Q: This site on the plasmid stabilization protein from the Terrabacteria group mixes hydrophobic side chains with charged ones, across helices and a strand. How can a nanobody cover the greasy parts without burying charges unpaired?

The target: MNSYEIIVTPDAEADLYEIKNYIAKTLLVSDVALNYIRVIRNEMEKLSYMADSIAPVAREPWHSRGVRKISAKNFYIYYRPDEVSGRVYVLNVIYAKRDQLKVLNKMNLYD

The starting nanobody: EVQLVESGGGLVQAGGSLRLSCAASGFNFGIYDVGWYRQAPGKQRVVVASIDFLDRTKYPDSVKGRFTISRDNAKNTVYLQMNSLKPEDTAVYYCAKEGWLNVGNRHWGQGTQVTVSS

Structure prediction before any mutation:
Amino acid sequence: MNSYEIIVTPDAEADLYEIKNYIAKTLLVSDVALNYIRVIRNEMEKLSYMADSIAPVAREPWHSRGVRKISAKNFYIYYRPDEVSGRVYVLNVIYAKRDQLKVLNKMNLYD
Amino acid sequence: EVQLVESGGGLVQAGGSLRLSCAASGFNFGIYDVGWYRQAPGKQRVVVASIDFLDRTKYPDSVKGRFTISRDNAKNTVYLQMNSLKPEDTAVYYCAKEGWLNVGNRHWGQGTQVTVSS
């Protein structure tokens, strides 16, 4: 079983900060905000051992470049495992109702 | 690059107070948990305060009620207020950026010495 070091990229950090602020400001219920963020962190943690087990996204060129995604509540966690370095790069955390092709077109893959 | 720089250590008499600061850079400060640890000579480094990204705090019983961690996300700074200091609080104090749960690596500062004389 491969074990990956998880690297949260600057873009993913910025996404998480925006998600935190949106939940804290808009929902006004810190327990709900904590639960959403805890789910995102728990799913991201799984990438240390399951990053290889999910196929890349179907759409080119991201399929060939190894971009993958998993769901966490209403969000997608986009990531790219790098078997050579033993690292998985978390690229973005995106609200699932956004235009995913637009997100992918602007995505930095850190490759 | 992740950098954590502690300051505010020094020599203080028992019963006194000291405030440590930790300036953080090279990461998005507002989404990570941050902690203060200490290491006495010949001992393991142990946590003395933590604050999560929602500003919830935890303390071991040995310092609860005497130490207070706080953070200022606008200044990328975490603080440790230490009151009612005892000689057994003498240690090098380290600030740390925590990983996301059980993933990612913790990053340490260089440490600041706190010495409490009787």

A: Each mutant tests that against the incumbent, the best design so far. All structures and binding effects here are computed, not measured. The starting nanobody has no reliable modelled pose.

Q: What do binder mutations R56S in CDR2 and N102D in CDR3 do?

A: The mutant ranks lower. Both make the binder more negative, but without a dependable pose, contacts cannot explain the result.

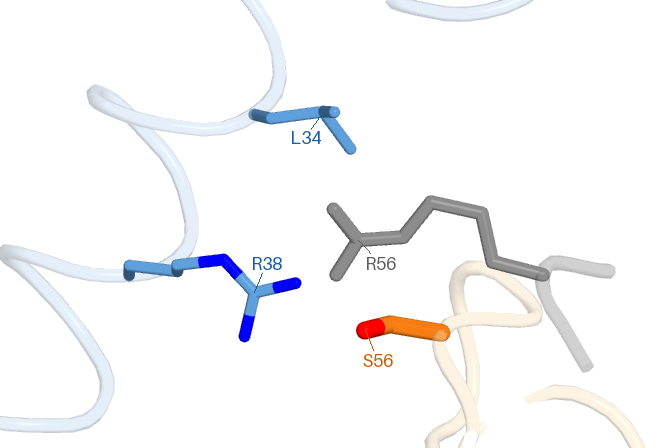
R56S with target L34 and R38, the old side chain in gray, the new in orange and the target in blue. Only one of the repeated predictions is pictured each time, with dashes for its possible hydrogen bonds; only those that persist from model to model count as bonds in the text.

Q: And N28I, G30A and Y32N in CDR1?

A: Predicted binding is weaker. The loop gives up a flexible glycine and an aromatic ring, and its placement stays uncertain.

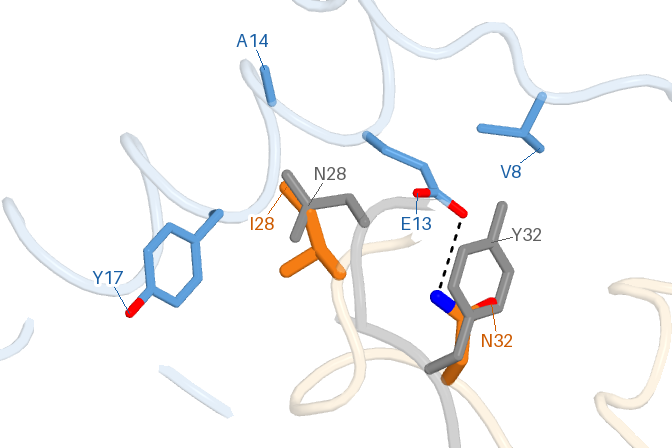
N28I and Y32N with target V8, E13, A14 and Y17.

Q: What about Y32S with N105Y?

A: It ranks lower. Effectively moving a tyrosine from CDR1 to CDR3 yields no trustworthy interface.

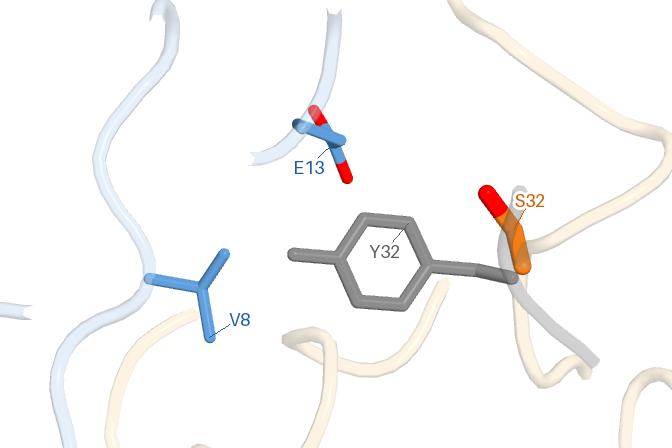
Y32S with target V8 and E13.

Q: How about R56K with G104L?

A: This also ranks below the start. Lysine keeps the charge and leucine adds bulk to CDR3, but the pose remains unresolved.

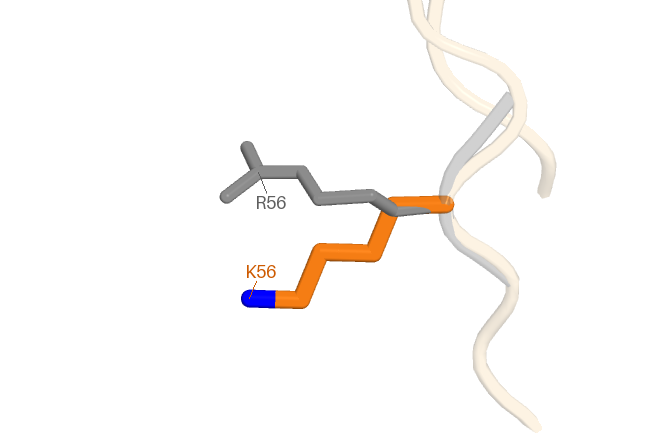
R56K, with the old binder overlaid on the new pose and no target residue near enough to draw.

Q: And L54I in CDR2 with W100E in CDR3?

A: The pair is predicted to bind more weakly. An acid replaces a large aromatic, with no reliable contacts to interpret.

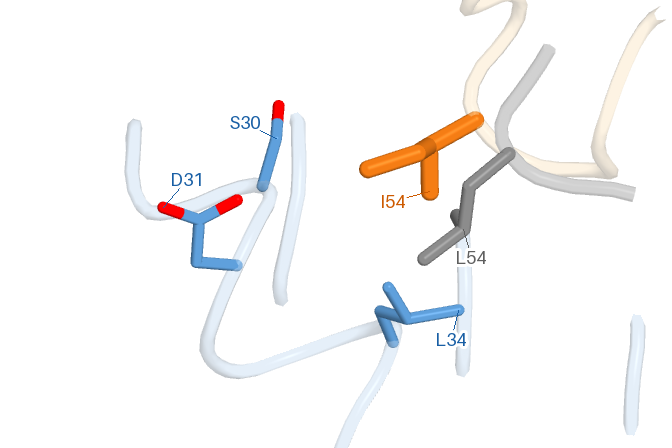
L54I with target S30, D31 and L34.

Q: What about W100F and L101V in CDR3?

A: This mutant ranks far higher and becomes the incumbent. A well-defined pose appears. Binder F100 lies against target V8, L16, I37, R41 and M44, with a backbone hydrogen bond to R41, while V101 meets target I6, R41, M44 and E45. The smaller hydrophobic pair plausibly fits between strand and helices, though neither mutation can be credited alone.

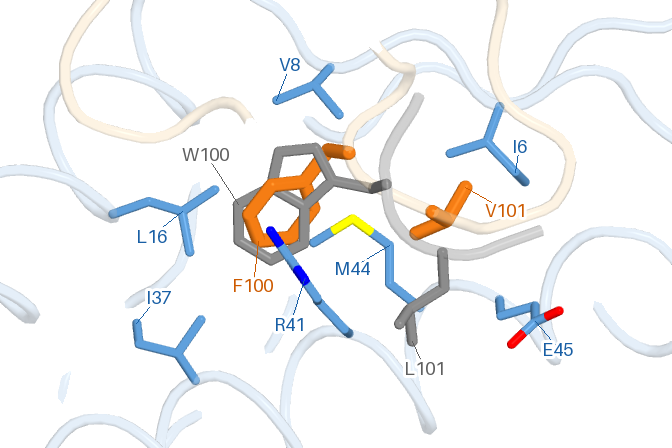
W100F and L101V with target I6, V8, L16, I37, R41, M44 and E45.

Q: And N102K with N105H, further along CDR3?

A: Predicted binding tightens, and both are kept. Binder K102 hydrogen-bonds to target E45 through its backbone, replacing asparagine's bond, and V103 gains a backbone bond there too. H105 only grazes target E5, losing a hydrogen bond. Lysine's charge may suit this acidic neighbourhood.

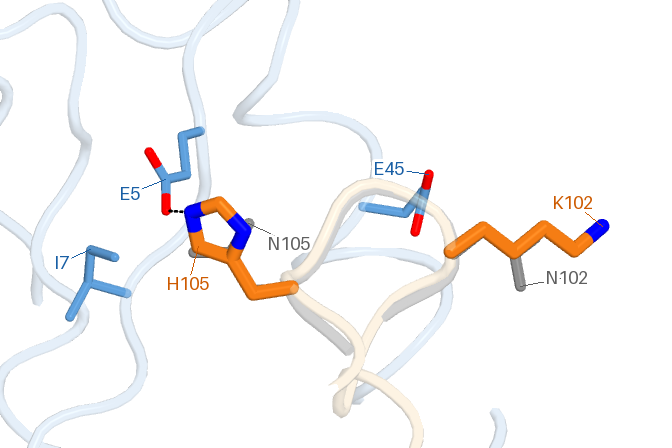
N102K and N105H with target E5, I7 and E45.

Q: What do V103G and H105P do?

A: They rank lower. Proline rests against target E5, but glycine loses valine's backbone bond to target E45 and its packing with E45 and S48, apparently a poor trade in this setting.

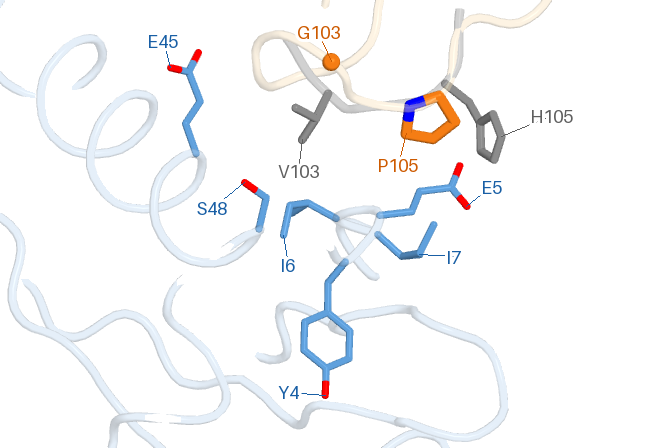
V103G and H105P with target E5, I6, I7, E45 and S48.

Q: How about I31L, F53P and V101A, one in each loop?

A: Binding is predicted to be far weaker. Binder L31 trades target E13 for K20 and I37. P53 loses the ring's packing against target K20, I37 and R41, and A101 no longer reaches R41 or M44. Lost cover over the helices is a likely cost.

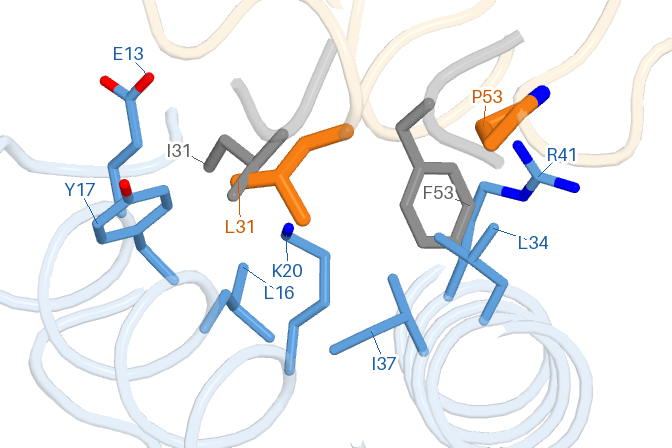
I31L and F53P with target E13, L16, Y17, K20, I37 and R41.

Q: And I31V, D33R and F53I?

A: The mutant ranks far lower. Binder V31 keeps the same partners, but reversing the charge at CDR1 position 33 removes a salt bridge to target R41, and I53 retains only target I37. Leaving that arginine less well partnered may matter.

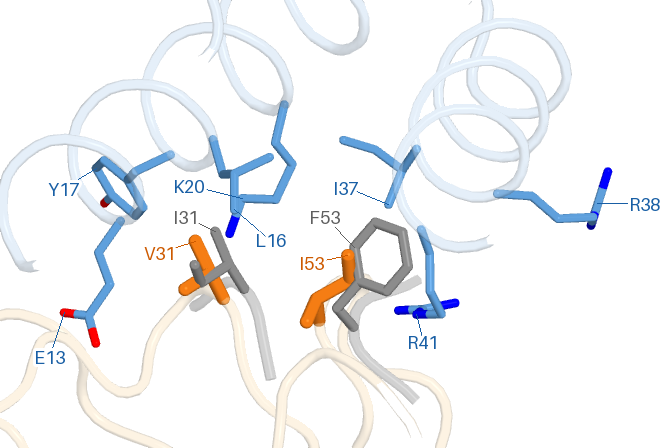
F53I and I31V with target E13, L16, Y17, K20, I37 and R41.

Q: What about G30E, I31Y and D33Y?

A: Predicted binding is far weaker, and the pose becomes unreliable. The incumbent's G30 backbone bonds to target K20, I31 sits against target E13, L16 and Y17, and D33 pairs with target R41. Three larger side chains may crowd that arrangement.

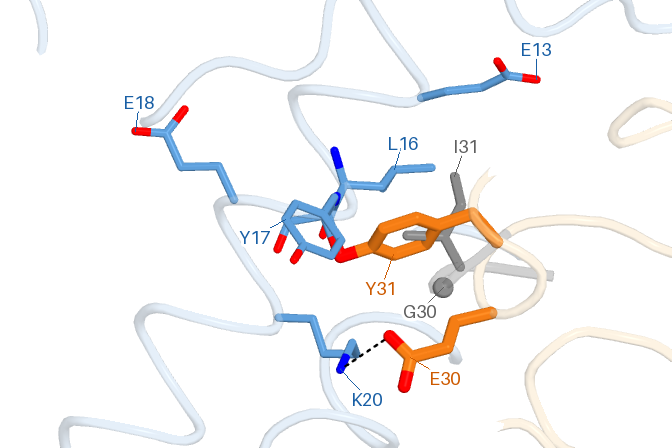
I31Y and G30E with target E13, L16, Y17, E18 and K20.

Q: And F53D, L54F and G104S?

A: This ranks higher and is the new incumbent. Binder D53 gives up aromatic packing, takes over the salt bridge to target R41 from D33, and bonds through its backbone to target K20. F54 covers target K20, A33, L34 and I37, where leucine only brushed L34. S104 adds a hydrogen bond to the target I6 backbone. CDR2 seems to gain a charge partner while keeping a ring one position along.

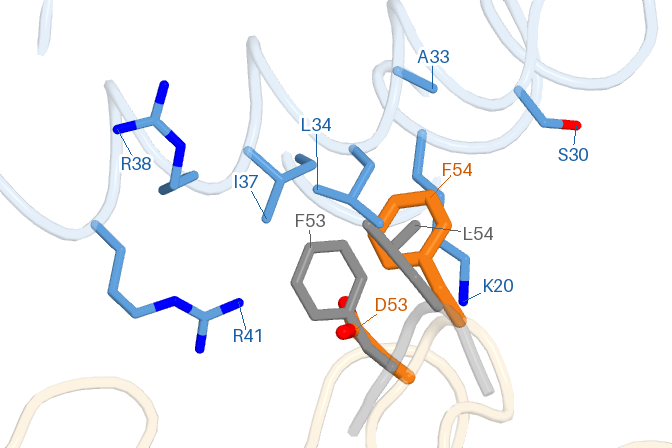
F53D and L54F with target K20, A33, L34, I37 and R41.

Q: How do F27M, Y32W and D53G fare?

A: They rank far lower. Binder G53 cannot form the salt bridge to target R41, W32 touches target E13 without tyrosine's hydrogen bond, and M27 loses a faint contact there. The missing polar interactions are the likely cause.

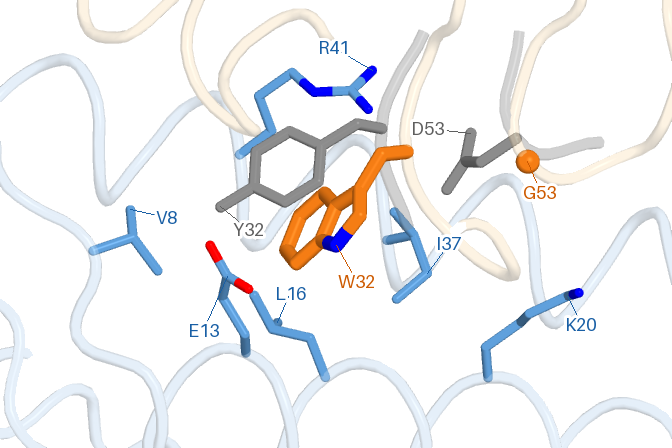
Y32W and D53G with target E13, K20 and R41.

Q: What about N28T, K102R and V103G?

A: The ranking is essentially unchanged, so the incumbent stays. Binder T28 adds a hydrogen bond to target E13, and R102 a salt bridge to target E45. However, G103 loses valine's contacts and H105 lets go of target E5, so gains and losses may cancel.

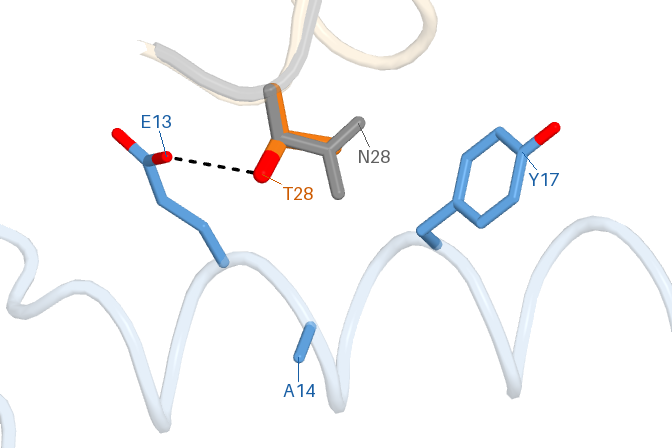
N28T with target E13, A14 and Y17.

Q: And N28T, V103G and H105P?

A: This combination is predicted to bind more tightly, and all three carry forward. Binder T28 again adds its bond to target E13. G103 now bonds backbone to backbone with target I6, and P105 trades histidine's hydrogen bond for packing across target E5 and I7. Elsewhere, binder D53 gains a salt bridge to target K20, and I31 a backbone bond to target R41.

V103G with H105P ranks lower in the earlier design, so context evidently matters, perhaps through T28 or the neighbouring S104.

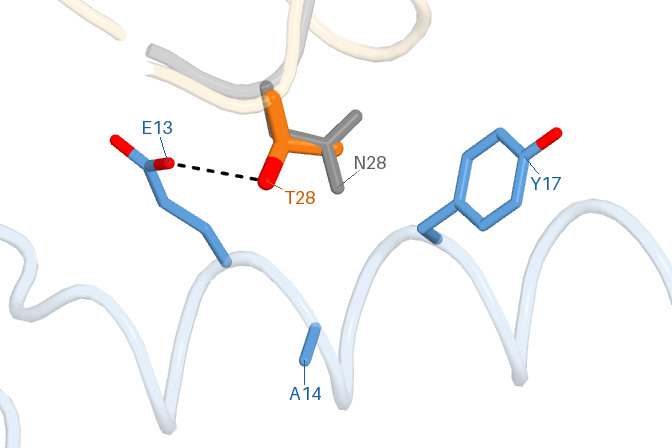
N28T with target E13, A14 and Y17.

Q: What do F27H and K102Y do?

A: The mutant ranks far lower. Binder H27 gains a hydrogen bond to target E13, but T28 loses one. Y102 keeps the backbone bond to target E45 without lysine's packing or charge, and binder D53 loses its bridge to target K20. One new bond apparently cannot repay these losses.

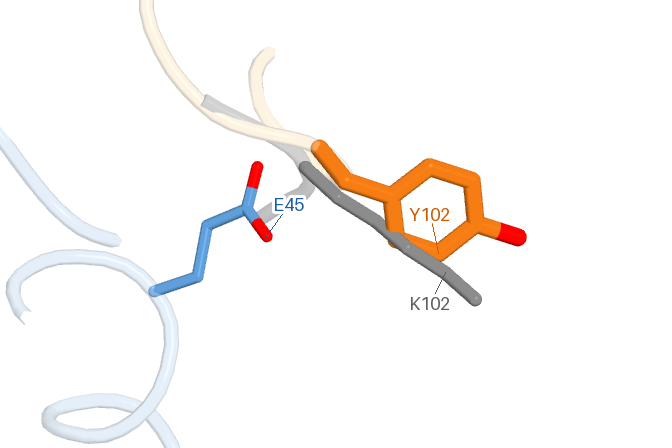
K102Y with target E45.

Q: How about Y32N with R56T?

A: Weaker binding is predicted. Binder N32 still hydrogen-bonds to target E13 but lacks the ring's packing, and T56 loses arginine's contact with target L34. The shorter side chains probably cover too little surface.

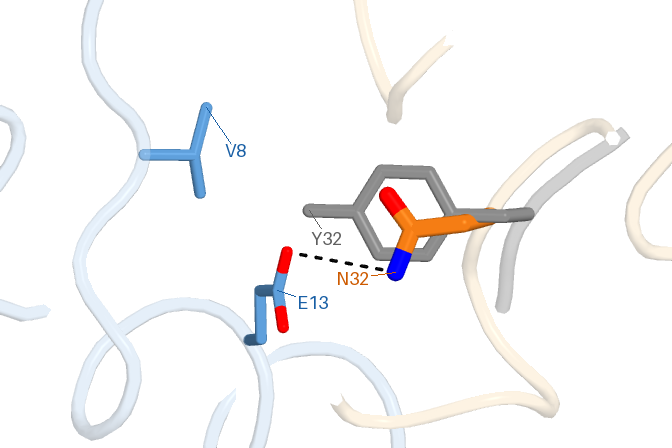
Y32N with target V8 and E13.

Q: And I31V, K58N and S104E?

A: These rank far lower. Binder V31 loses target E13 and R41, E104 loses serine's bond to the target I6 backbone, and both salt bridges from binder D53 disappear. CDR2 position 58 makes no lasting contact either way. Glutamate may be ill suited beside the strand's hydrophobic residues.

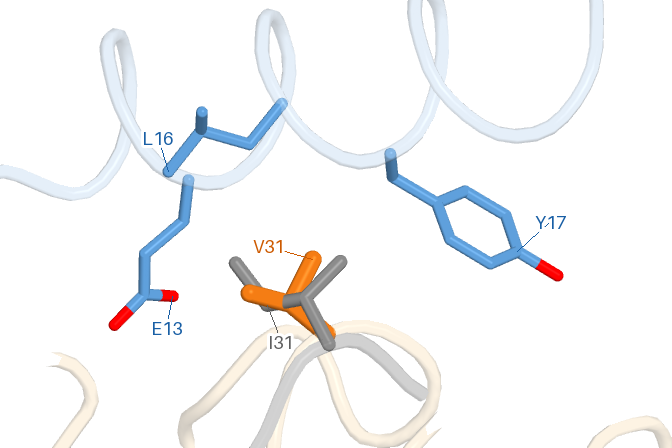
I31V with target E13, L16 and Y17.

Q: What about F27H, D53L and F54I?

A: The mutant is predicted to bind more weakly. Binder L53 touches target K20 and L34 but cannot form salt bridges, and I54 trades target K20 and A33 for S30. Binder H27 again bonds to target E13 while T28 loses a bond, suggesting that they compete.

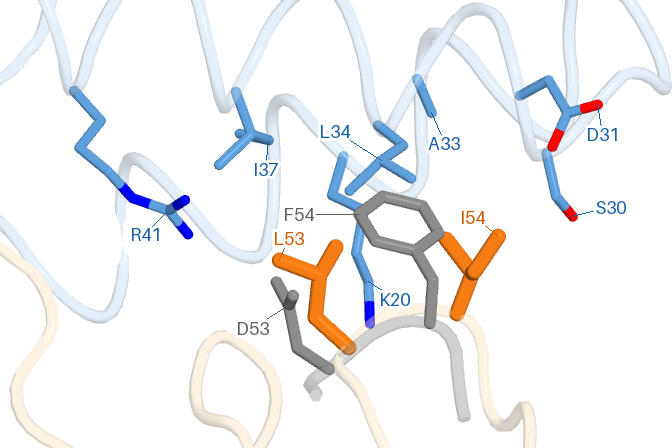
F54I and D53L with target K20, S30, A33, L34 and R41.

Q: Which design comes out best overall?

A: The incumbent carrying N28T, F53D, L54F, W100F, L101V, N102K, V103G, G104S and N105P. It ranks far higher than the start and has a confidently predicted interface.

Its sequence: EVQLVESGGGLVQAGGSLRLSCAASGFTFGIYDVGWYRQAPGKQRVVVASIDDFDRTKYPDSVKGRFTISRDNAKNTVYLQMNSLKPEDTAVYYCAKEGFVKGSPRHWGQGTQVTVSS

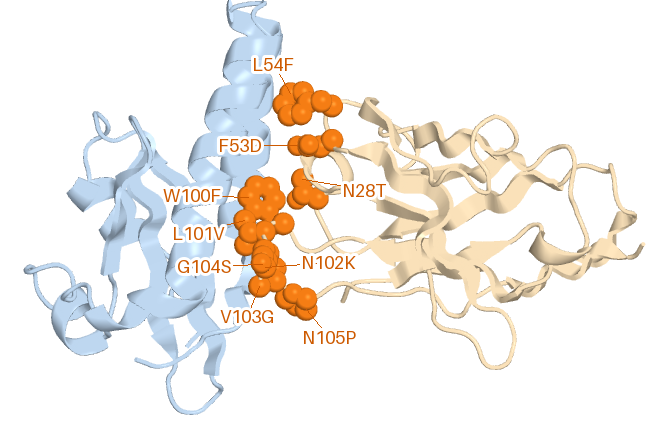
The final complex, with the target pale blue, the binder pale orange and side chains that differ from the start as orange spheres.

Q: So what does this target want from a binder?

A: The predictions favor a hydrophobic centre ringed by polar partners. Binder F100 and V101 cover the patch around target I6, V8, L16 and M44. In CDR1, T28 and Y32 offer hydroxyls to target E13, while I31 lies against target L16 and Y17. CDR2 does best with an acid at 53 for target K20 and R41, beside an aromatic at 54. CDR3 does best with a positive residue at 102 near target E45, followed by glycine, serine and proline along the strand.

They disfavor mutants that leave target R41 without an acid, enlarge binder positions 30 and 31, replace Y32, shrink V101 or put an acid at 104. Because the mutations come in groups, these preferences for single positions remain inferences.